The target here is a YbjN domain-containing protein from Eggerthellaceae, and the sequence shown may be only one domain of it.

Target sequence: MPSRPKSANIGMAAETGERITMADANSQALDFERALEAHGLKFDRIDVAEGDKPLVALNFGGGDFSYNHVRIHVFFDMDGESAQVVTSPIVSVPADKTAAVLLAVNSANTRFRWVKFYIDDDNDLIAEADAIISEPTGGEVLTELVGRTASIIDDVYADFMRAVWA

The binder is a 65-residue minibinder, small enough that a single side chain can matter a good deal.

Starting design: MKFINFDDFDPEFIKSVISLYRIFKRNGISLETMIKLLKQDPDFKDVFDDYDESDIRHFLKKLAQ

This is the structural model for those sequences.
């Protein structure tokens, strides 16, 4: 079992007794970017302020997808041991359709693993997932999870739209 | 100094800014990152490039109300 980080990893963080959590989170974001590149997936590395979580975003939609556009944000927790996948609003939910959409949300959540759907405080339908990650597999885990998120939304999008327009 | 007036924009554009702000806030992302994004991202920069960071910060704080 290694008892200390490699010197290259330490170079990203101050050696003043601080943990190298930011370097670990940034290393995981870079691993994800490399995995995305290897799979031919386009992404944006978002330039974040000092002290903020590393952030990578992707766009899905059009072509054979049932939806035109969904943006997926991946936030890397500062300890480098987990990441959160959060989508842009999939649909906006009219107030008089909340009950119908909640039934469709429950159905989607029971049909699929990996991803949860919910209506947020602004009445937007959101998909969200979390991953526990570590080197060397974190990038591949997140690439798979993001792809599954996009595919699961594709499978249920028509159900959400029917509930909104019913 | 330019005040950013919500009524001067397409409502769908404002909704997209609000949605992004909410996602960032929920995930503990600073207002500073949001401001950087609005000035740099091709979807937003054509609107926000003309505004100082302080004007954008004021605008975003009004959204938080």
């Amino acid at each position: 079992m290694p008892s200390r980080p490699k010197s290259a990893n330490i170079g990203m963080a101050a050696e003043t007794g601080e943990r190298i959590t930011m370097a670990d989170a940034n290393s995981q974001a870079l691993d994800f970017e490399r995995a995305l590149e290897a799979h031919g997936l386009k992404f944006d590395r978002i330039d974040v302020a000092e002290g903020d979580k590393p952030l990578v975003a992707l766009n899905f939609g059009g072509g054979d997808f049932s939806y035109n556009h969904v943006r997926i944000h991946v936030f890397f927790d500062m300890d480098g041991e987990s990441a959160q996948v959060v989508t842009s609003p999939i649909v906006s939910v009219p107030a008089d359709k909340t009950a119908a959409v909640l039934l469709a949300v429950n159905s989607a959540n029971t049909r699929f693993r990996w991803v949860k759907f919910y209506i947020d405080d602004d009445n937007d339908l959101i998909a969200e997932a979390d991953a526990i990650i570590s080197e060397p597999t974190g990038g591949e885990v997140l690439t798979e999870l993001v792809g599954r998120t996009a595919s699961i939304i594709d499978d249920v999008y028509a159900d959400f739209m029917r509930a909104v327009w019913a | 100094m330019k005040f950013i007036n919500f009524d001067d924009f397409d409502p769908e554009f404002i909704k997209s800014v609000i949605s992004l702000y909410r996602i960032f806030k929920r995930n503990g992302i600073s207002l500073e990152t949001m401001i950087k994004l609005l000035k740099q991202d091709p979807d937003f920069k054509d609107v926000f490039d003309d505004y100082d960071e302080s004007d954008i910060r004021h605008f975003l704080k009004k959204l938080a109300q």

In its modelled pose, the starting design lays two helices and the loop between them across a patch of target strands and neighboring loops. From helix 1, K15 and R22 form salt bridges with the target's D124 and D122, S19 rests on P89, I23 sits against F75, and F24 covers L55. Near the end of that helix, N27 touches F75 and uses its backbone to hydrogen-bond K53. In the connecting loop, I29 lies over D52, K53 and F75, while S30 hydrogen-bonds D52 through both its backbone and its side chain. Helix 2 adds T33, which reaches V48, A49 and D52; K36, which pairs with D47; and L37, which rests on I46. The target therefore offers a greasy strip, centered on F75, L55 and I46, bordered by many acidic residues.

Every structure and every outcome below is computed, by a model that scores predicted interfaces, and none has been measured. Each design mutates the best one so far, which I call the parent. It's worth pausing at each mutation to guess what it does.

The N27→E mutant should bind the target less avidly than the parent, so the parent stays. N27 sits near the end of helix 1, touching the target's F75 while its backbone hydrogen-bonds K53. E27 keeps both contacts and even adds a salt bridge with K53 and a hydrogen bond to Q84. But its negative charge also comes close to the target's D77 and E128. Repulsion from those two acids may outweigh the new contacts.

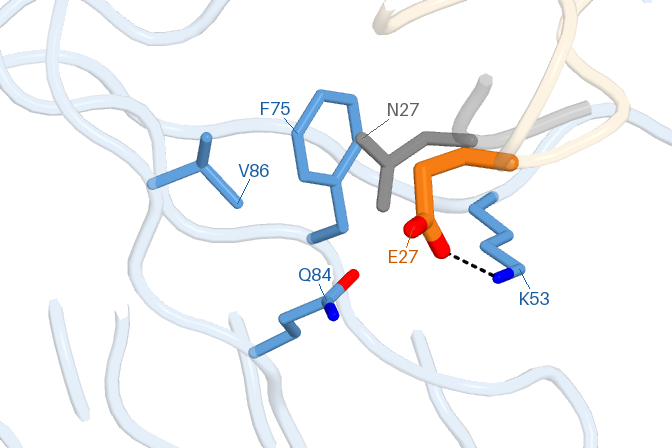
N27→E on the binder, drawn with the target's K53, F75, Q84 and V86; the old side chain is gray, the new one orange and the target's residues blue. Throughout, dashed lines are the polar contacts of just the one model drawn; the description keeps to bonds found in a majority of the models.

Against the parent, the combination of I29→V, E32→Y and D41→Q likely loses badly on binding, and the parent is kept. In the parent, I29 covers the target's D52, K53 and F75 from the loop between the helices. E32, on helix 2, makes only light contact with A49, and D41, in the loop after helix 2, does the same with R71. For the triple mutant the model can't settle on a trustworthy pose, so there are no new contacts to compare. Nor can the loss be pinned on any one of the three mutations.

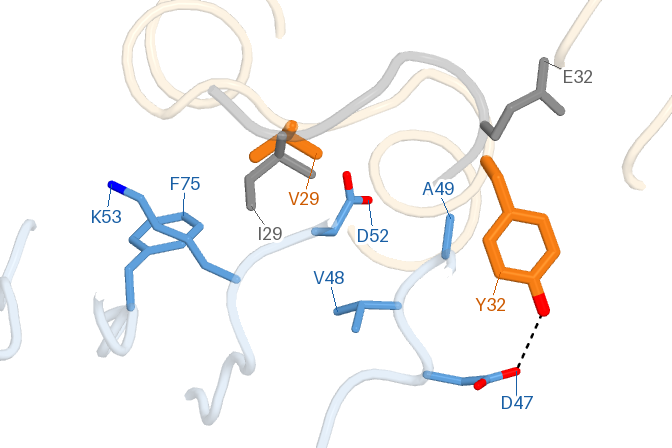
I29→V and E32→Y on the binder, with the target's D47, V48, A49, D52, K53 and F75.

After P42→S, the binder is predicted to bind tighter, and this design becomes the new parent. Position 42 is in the loop that follows helix 2. P42 has no lasting hold on the target, whereas S42 hydrogen-bonds the target's D44. Elsewhere, K15 now hydrogen-bonds S92 and F24 reaches H73, although the binder's D41 ends up near D44, acid beside acid. A plausible reason for the predicted gain is that serine brings a hydroxyl group to an acidic, polar spot where proline's side chain has no hydrogen bond to offer.

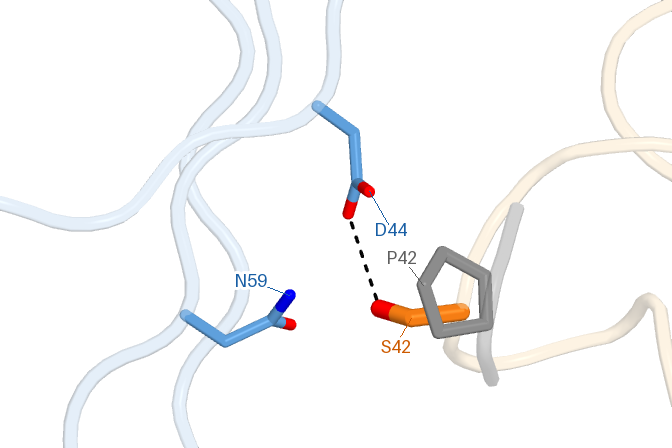
P42→S on the binder, with the old binder laid onto the new pose and the target's D44 and N59 drawn.

I29→Q, K36→N and L37→F together likely make the binder, relative to the parent, a tighter binder, and the trio is carried forward. Q29 still lies against the target's K53 and F75, touches D52 as well, and its side chain hydrogen-bonds K53's backbone. On helix 2, N36 stays against D47 and its side chain gains a hydrogen bond to that residue's backbone. The widest change is at 37: L37 met only I46, while F37 spreads over I46, L55, A57, R71 and H73. N27 also picks up side-chain hydrogen bonds to K53 and Q84, though F24 lets go of H73. The bigger aromatic surface of F37 may contribute much of the gain, but the three mutations came together and can't be credited separately.

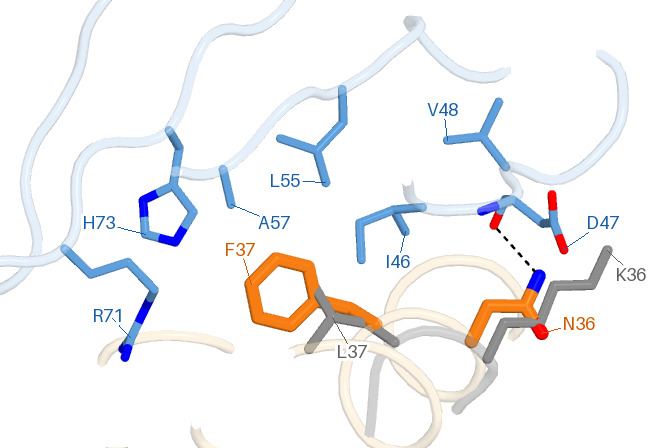
L37→F and K36→N on the binder, with the target's I46, D47, V48, L55, A57, R71 and H73.

The binder is changed by S30→T. What follows for binding is, by prediction, no net effect, so the parent stays. S30, in the loop between the helices, hydrogen-bonds the target's D52 with both backbone and side chain. T30 keeps both bonds and also rests against D52. Threonine is essentially serine with an extra methyl group, so the hydroxyl that matters here is probably preserved.

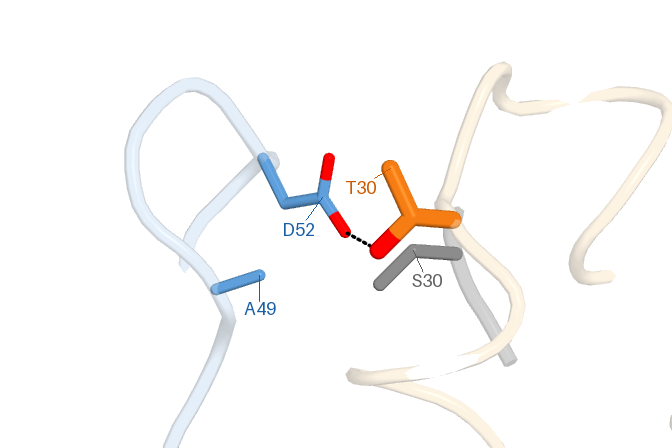
S30→T on the binder, with the target's A49 and D52.

The I35→V mutant should bind the target just as the parent does, and the parent is unchanged. Position 35, on helix 2, has no lasting contact with the target before or after. The surroundings do shift in the model: K15, S19 and L20 gain contacts with the target's D122, D124 and S88, while N36 loses its touch on D47, and F37 loses L55 and A57. These gains and losses may roughly cancel.

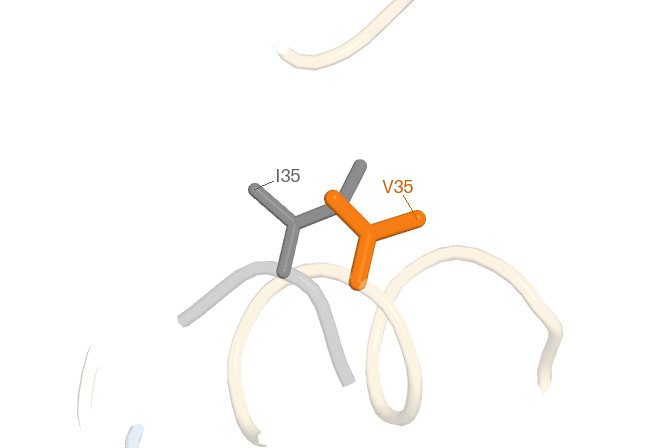
I35→V on the binder, where no target residue is close enough to be drawn.

Against the parent, N27→Q likely wins on binding, and it becomes the new parent. This is the helix 1 position met earlier. N27 now hydrogen-bonds the target's K53 and Q84 while resting on F75, and Q27 makes exactly the same set of contacts. The contact list therefore doesn't explain the gain. Perhaps the longer side chain simply meets the same partners more comfortably; unlike glutamate, it does so without adding a negative charge.

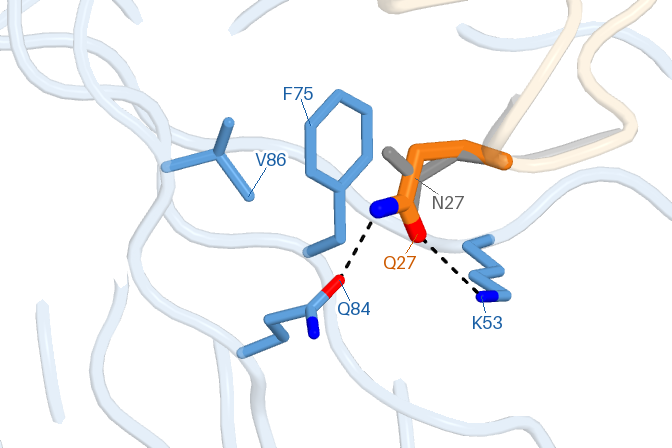
N27→Q on the binder, with the target's K53, F75, Q84 and V86.

After S19→A, the binder likely binds as before, and the parent stays. S19, on helix 1, rests against the target's P89, and A19 does the same. The hydroxyl that is removed makes no hydrogen bond to the target in the parent, which fits the lack of change.

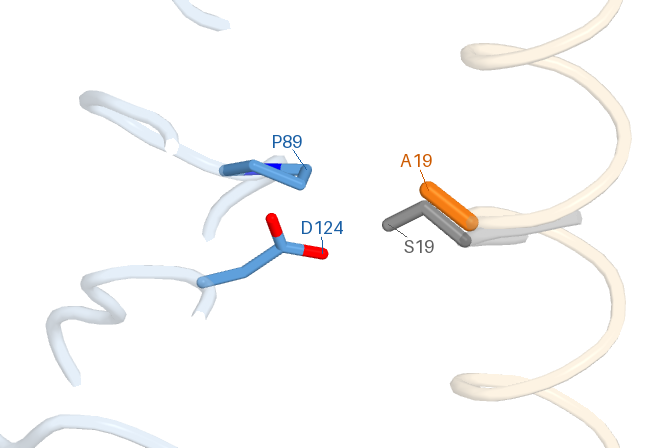
S19→A on the binder, with the target's P89 and D124.

I23→V likely makes the binder, relative to the parent, a looser binder, so it isn't kept. In the parent, I23 on helix 1 sits against the target's F75 and V86. V23 still touches F75 but no longer V86. Around it, R26 gains contact with D120 and a salt bridge with D122, and D43 comes to rest on R71, but F37 loses R71 and S42 loses its hydrogen bond to N59. Valine is one carbon shorter, and that may leave this greasy spot underfilled.

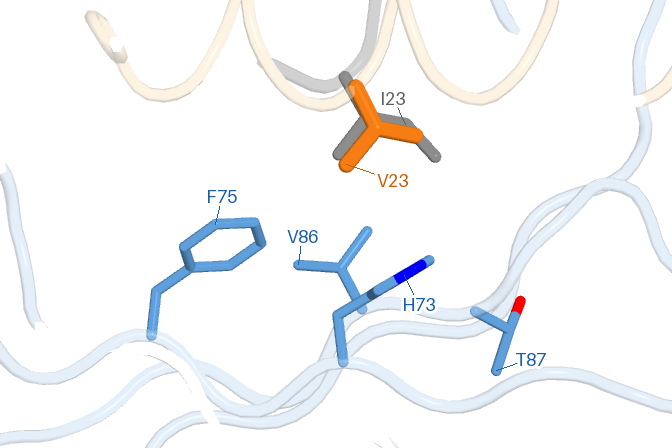
I23→V on the binder, with the target's H73, F75, V86 and T87.

The binder is changed by M1→E, S19→A and T33→S. What follows for binding is, as modelled, no net effect, and the parent remains. M1 has no lasting contact with the target, and neither does E1. A19 rests on the target's P89 just as S19 does. On helix 2, S33 keeps everything T33 had: contact with V48 and side-chain hydrogen bonds to A49's backbone and to D52. Serine retains threonine's hydroxyl, which is probably why the swap is tolerated in this combination.

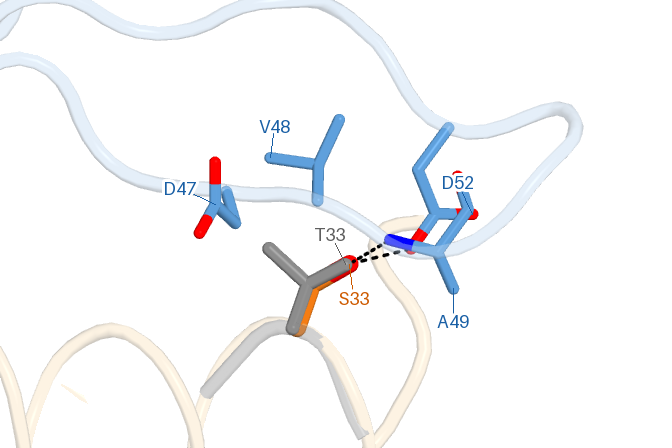
T33→S on the binder, with the target's D47, V48, A49 and D52.

The Y21→H mutant should bind the target just as the parent does, so nothing is carried forward. Position 21 is on helix 1, but neither the tyrosine nor the histidine keeps a hold on the target. With no contact made or lost, a neutral result is unsurprising.

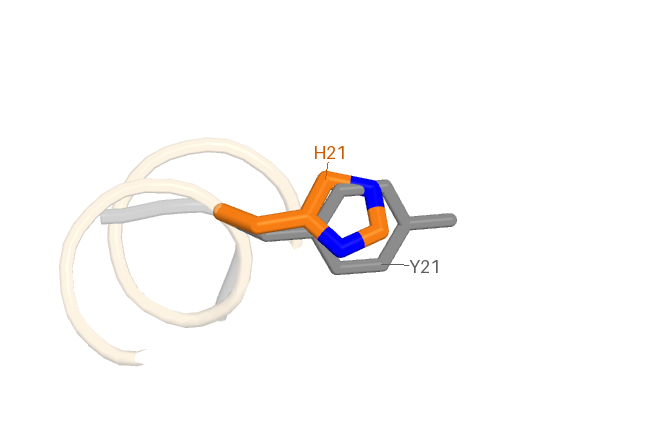
Y21→H on the binder, where no target residue is close enough to be drawn.

Against the parent, L20→V likely ties on binding, and the parent stays. L20, on helix 1, makes light contact with the target's R71 and H73; V20 keeps only the one with R71. F37 also loses its contact with A57. The side chain was contributing little here, so trimming it may cost little.

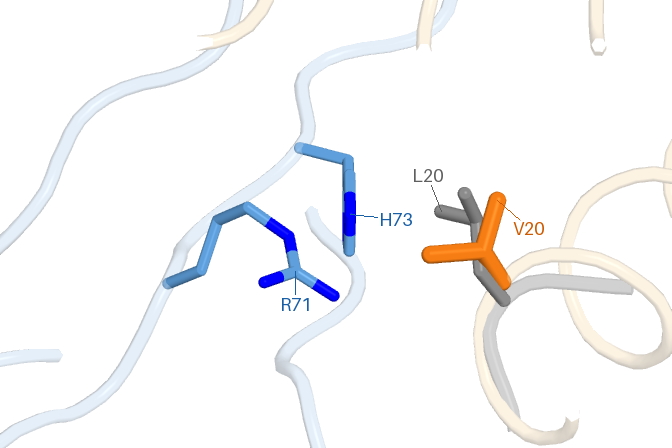
L20→V on the binder, with the target's R71 and H73.

After D41→I, the binder likely binds as before, and the parent is kept. In the loop after helix 2, D41 sits near the target's D44, two negative charges side by side. I41 removes that clash and rests on D44 and I46. Meanwhile Q40 gives up its contacts with D47 for I46 and the backbone of R45, and F37 loses A57. Relief in one place may be paid for in another.

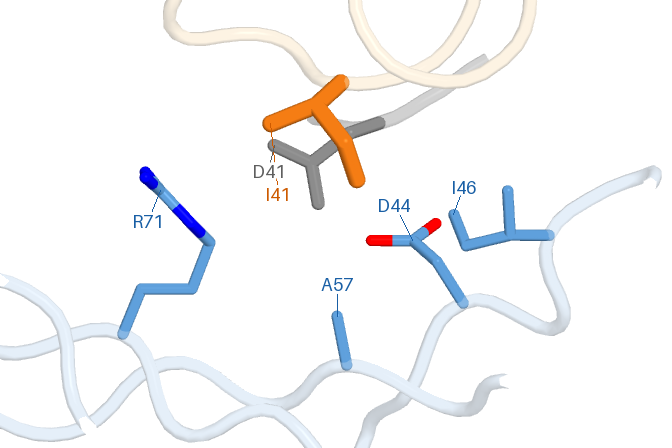
D41→I on the binder, with the target's D44, I46, A57 and R71.

T33→G likely makes the binder, relative to the parent, a looser binder, and it is set aside. T33, on helix 2, touches the target's V48 and hydrogen-bonds D52 and the backbone of A49. G33 has no side chain to do any of this and only grazes A49 and D52. D41 does gain a salt bridge with R71, and Q40 meets I46, but N36 loses D47, and F37 loses A57 and R71. The missing hydroxyl is the likeliest cause, since serine, which has one, was tolerated here.

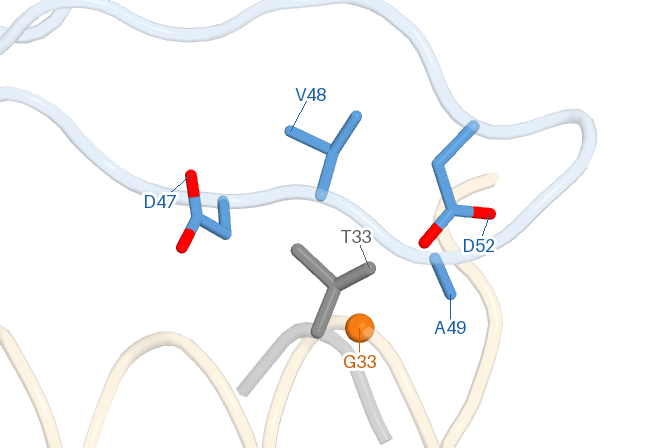
T33→G on the binder, with the target's D47, V48, A49 and D52.

The binder is changed by L20→S. What follows for binding is, by prediction, no net effect, and the parent stays. S20 swaps leucine's light contacts with the target's R71 and H73 for a hydrogen bond to R71. In the same model, F37 loses L55 and A57. The new polar contact may be offset by that thinner greasy one.

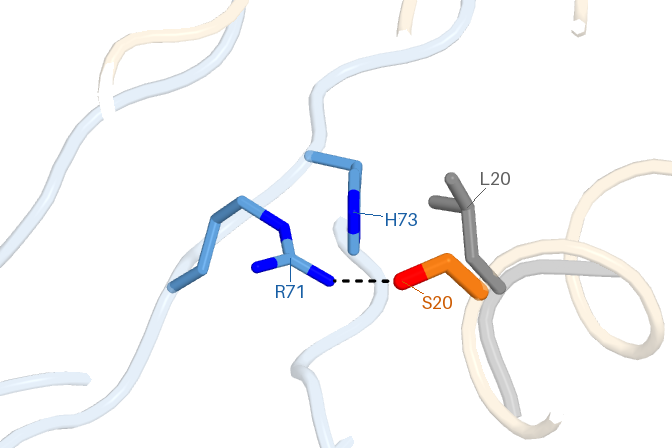
L20→S on the binder, with the target's R71 and H73.

The E32→L mutant should bind the target just as the parent does, so the parent is unchanged. E32, on helix 2, rests against the target's A49, and L32 does likewise. Its charge has no partner among the listed contacts, so losing it seems to matter little.

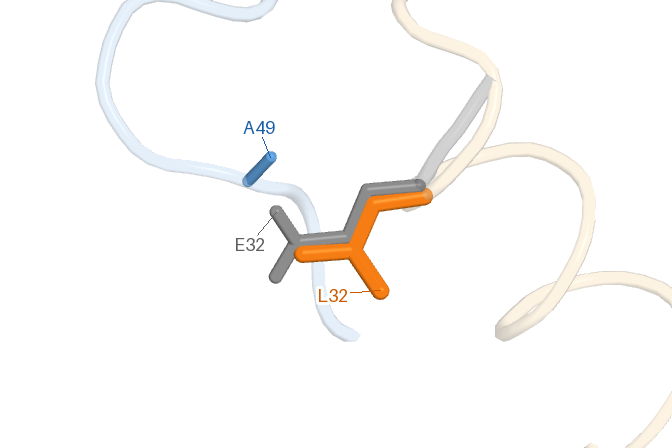
E32→L on the binder, with the target's A49.

Against the parent, S30→L likely loses badly on binding, and the parent stays in place. L30 keeps the backbone hydrogen bond to the target's D52 and rests on A49 and D52, but the side-chain hydrogen bond to D52 is gone. D41 and D43 gain polar contacts with R71 and N59, while F37 and F44 lose R71, and S42 loses N59. A bulky greasy side chain in place of a hydroxyl beside an acid is a likely reason.

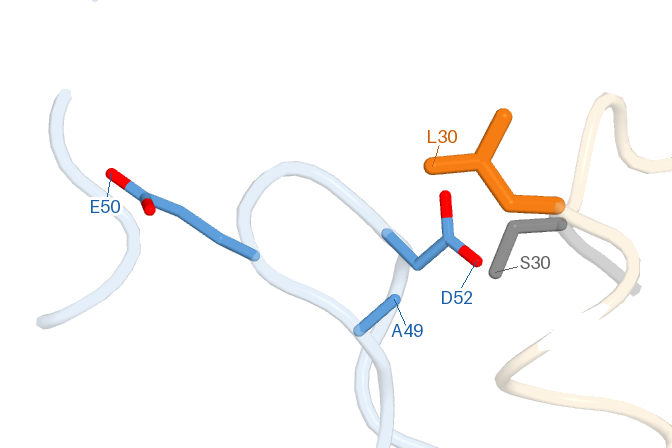
S30→L on the binder, with the target's A49, E50 and D52.

The best design overall is therefore the one that arrived with N27→Q. It carries five mutations from the start: N27→Q, I29→Q, K36→N, L37→F and P42→S. It is predicted to bind far more tightly than the starting design, in a confidently modelled pose.

Final design: MKFINFDDFDPEFIKSVISLYRIFKRQGQSLETMINFLKQDSDFKDVFDDYDESDIRHFLKKLAQ

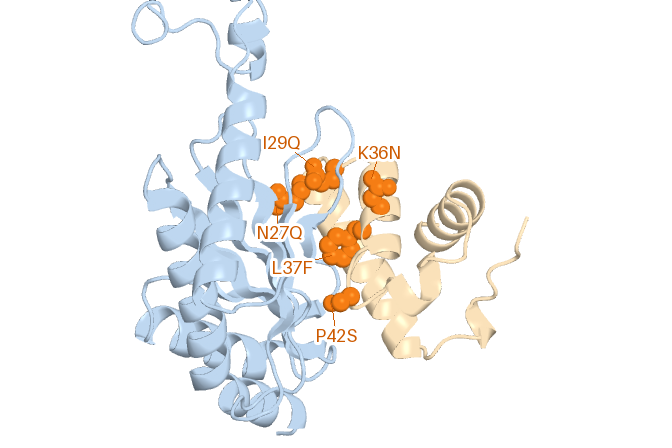
The whole final complex, with the target in pale blue, the binder in pale orange, and the side chains that differ from the start shown as orange spheres.

What does this target want from a binder? The predictions favor a greasy core with a polar rim. In the core, F37 covers the target's I46, L55, A57, R71 and H73, while I23 fills the space by F75 and V86, where even a trim to valine is predicted to cost binding. Phenylalanine at 37 looks good, but it arrived alongside Q29 and N36, so its own share is unknown.

Around the core, the predictions favor side chains that hydrogen-bond without adding negative charge. Position 27 suits a long, neutral glutamine beside K53, Q84 and F75, while glutamate there is best avoided. Positions 30 and 33 want a small side chain with a hydroxyl near D52: serine and threonine both pass, though serine at 33 was tried only in company, whereas leucine at 30 and glycine at 33 are predicted to hurt. At 42, serine is favored over proline. R22 keeps a salt bridge with D122, and D43 one with R71; both make chemical sense, but neither was tested by mutation.

Other positions look forgiving. The changes tried at 19, 20, 21, 35 and 41, and leucine at 32, made no predicted difference on their own, which leaves room there to tune other properties.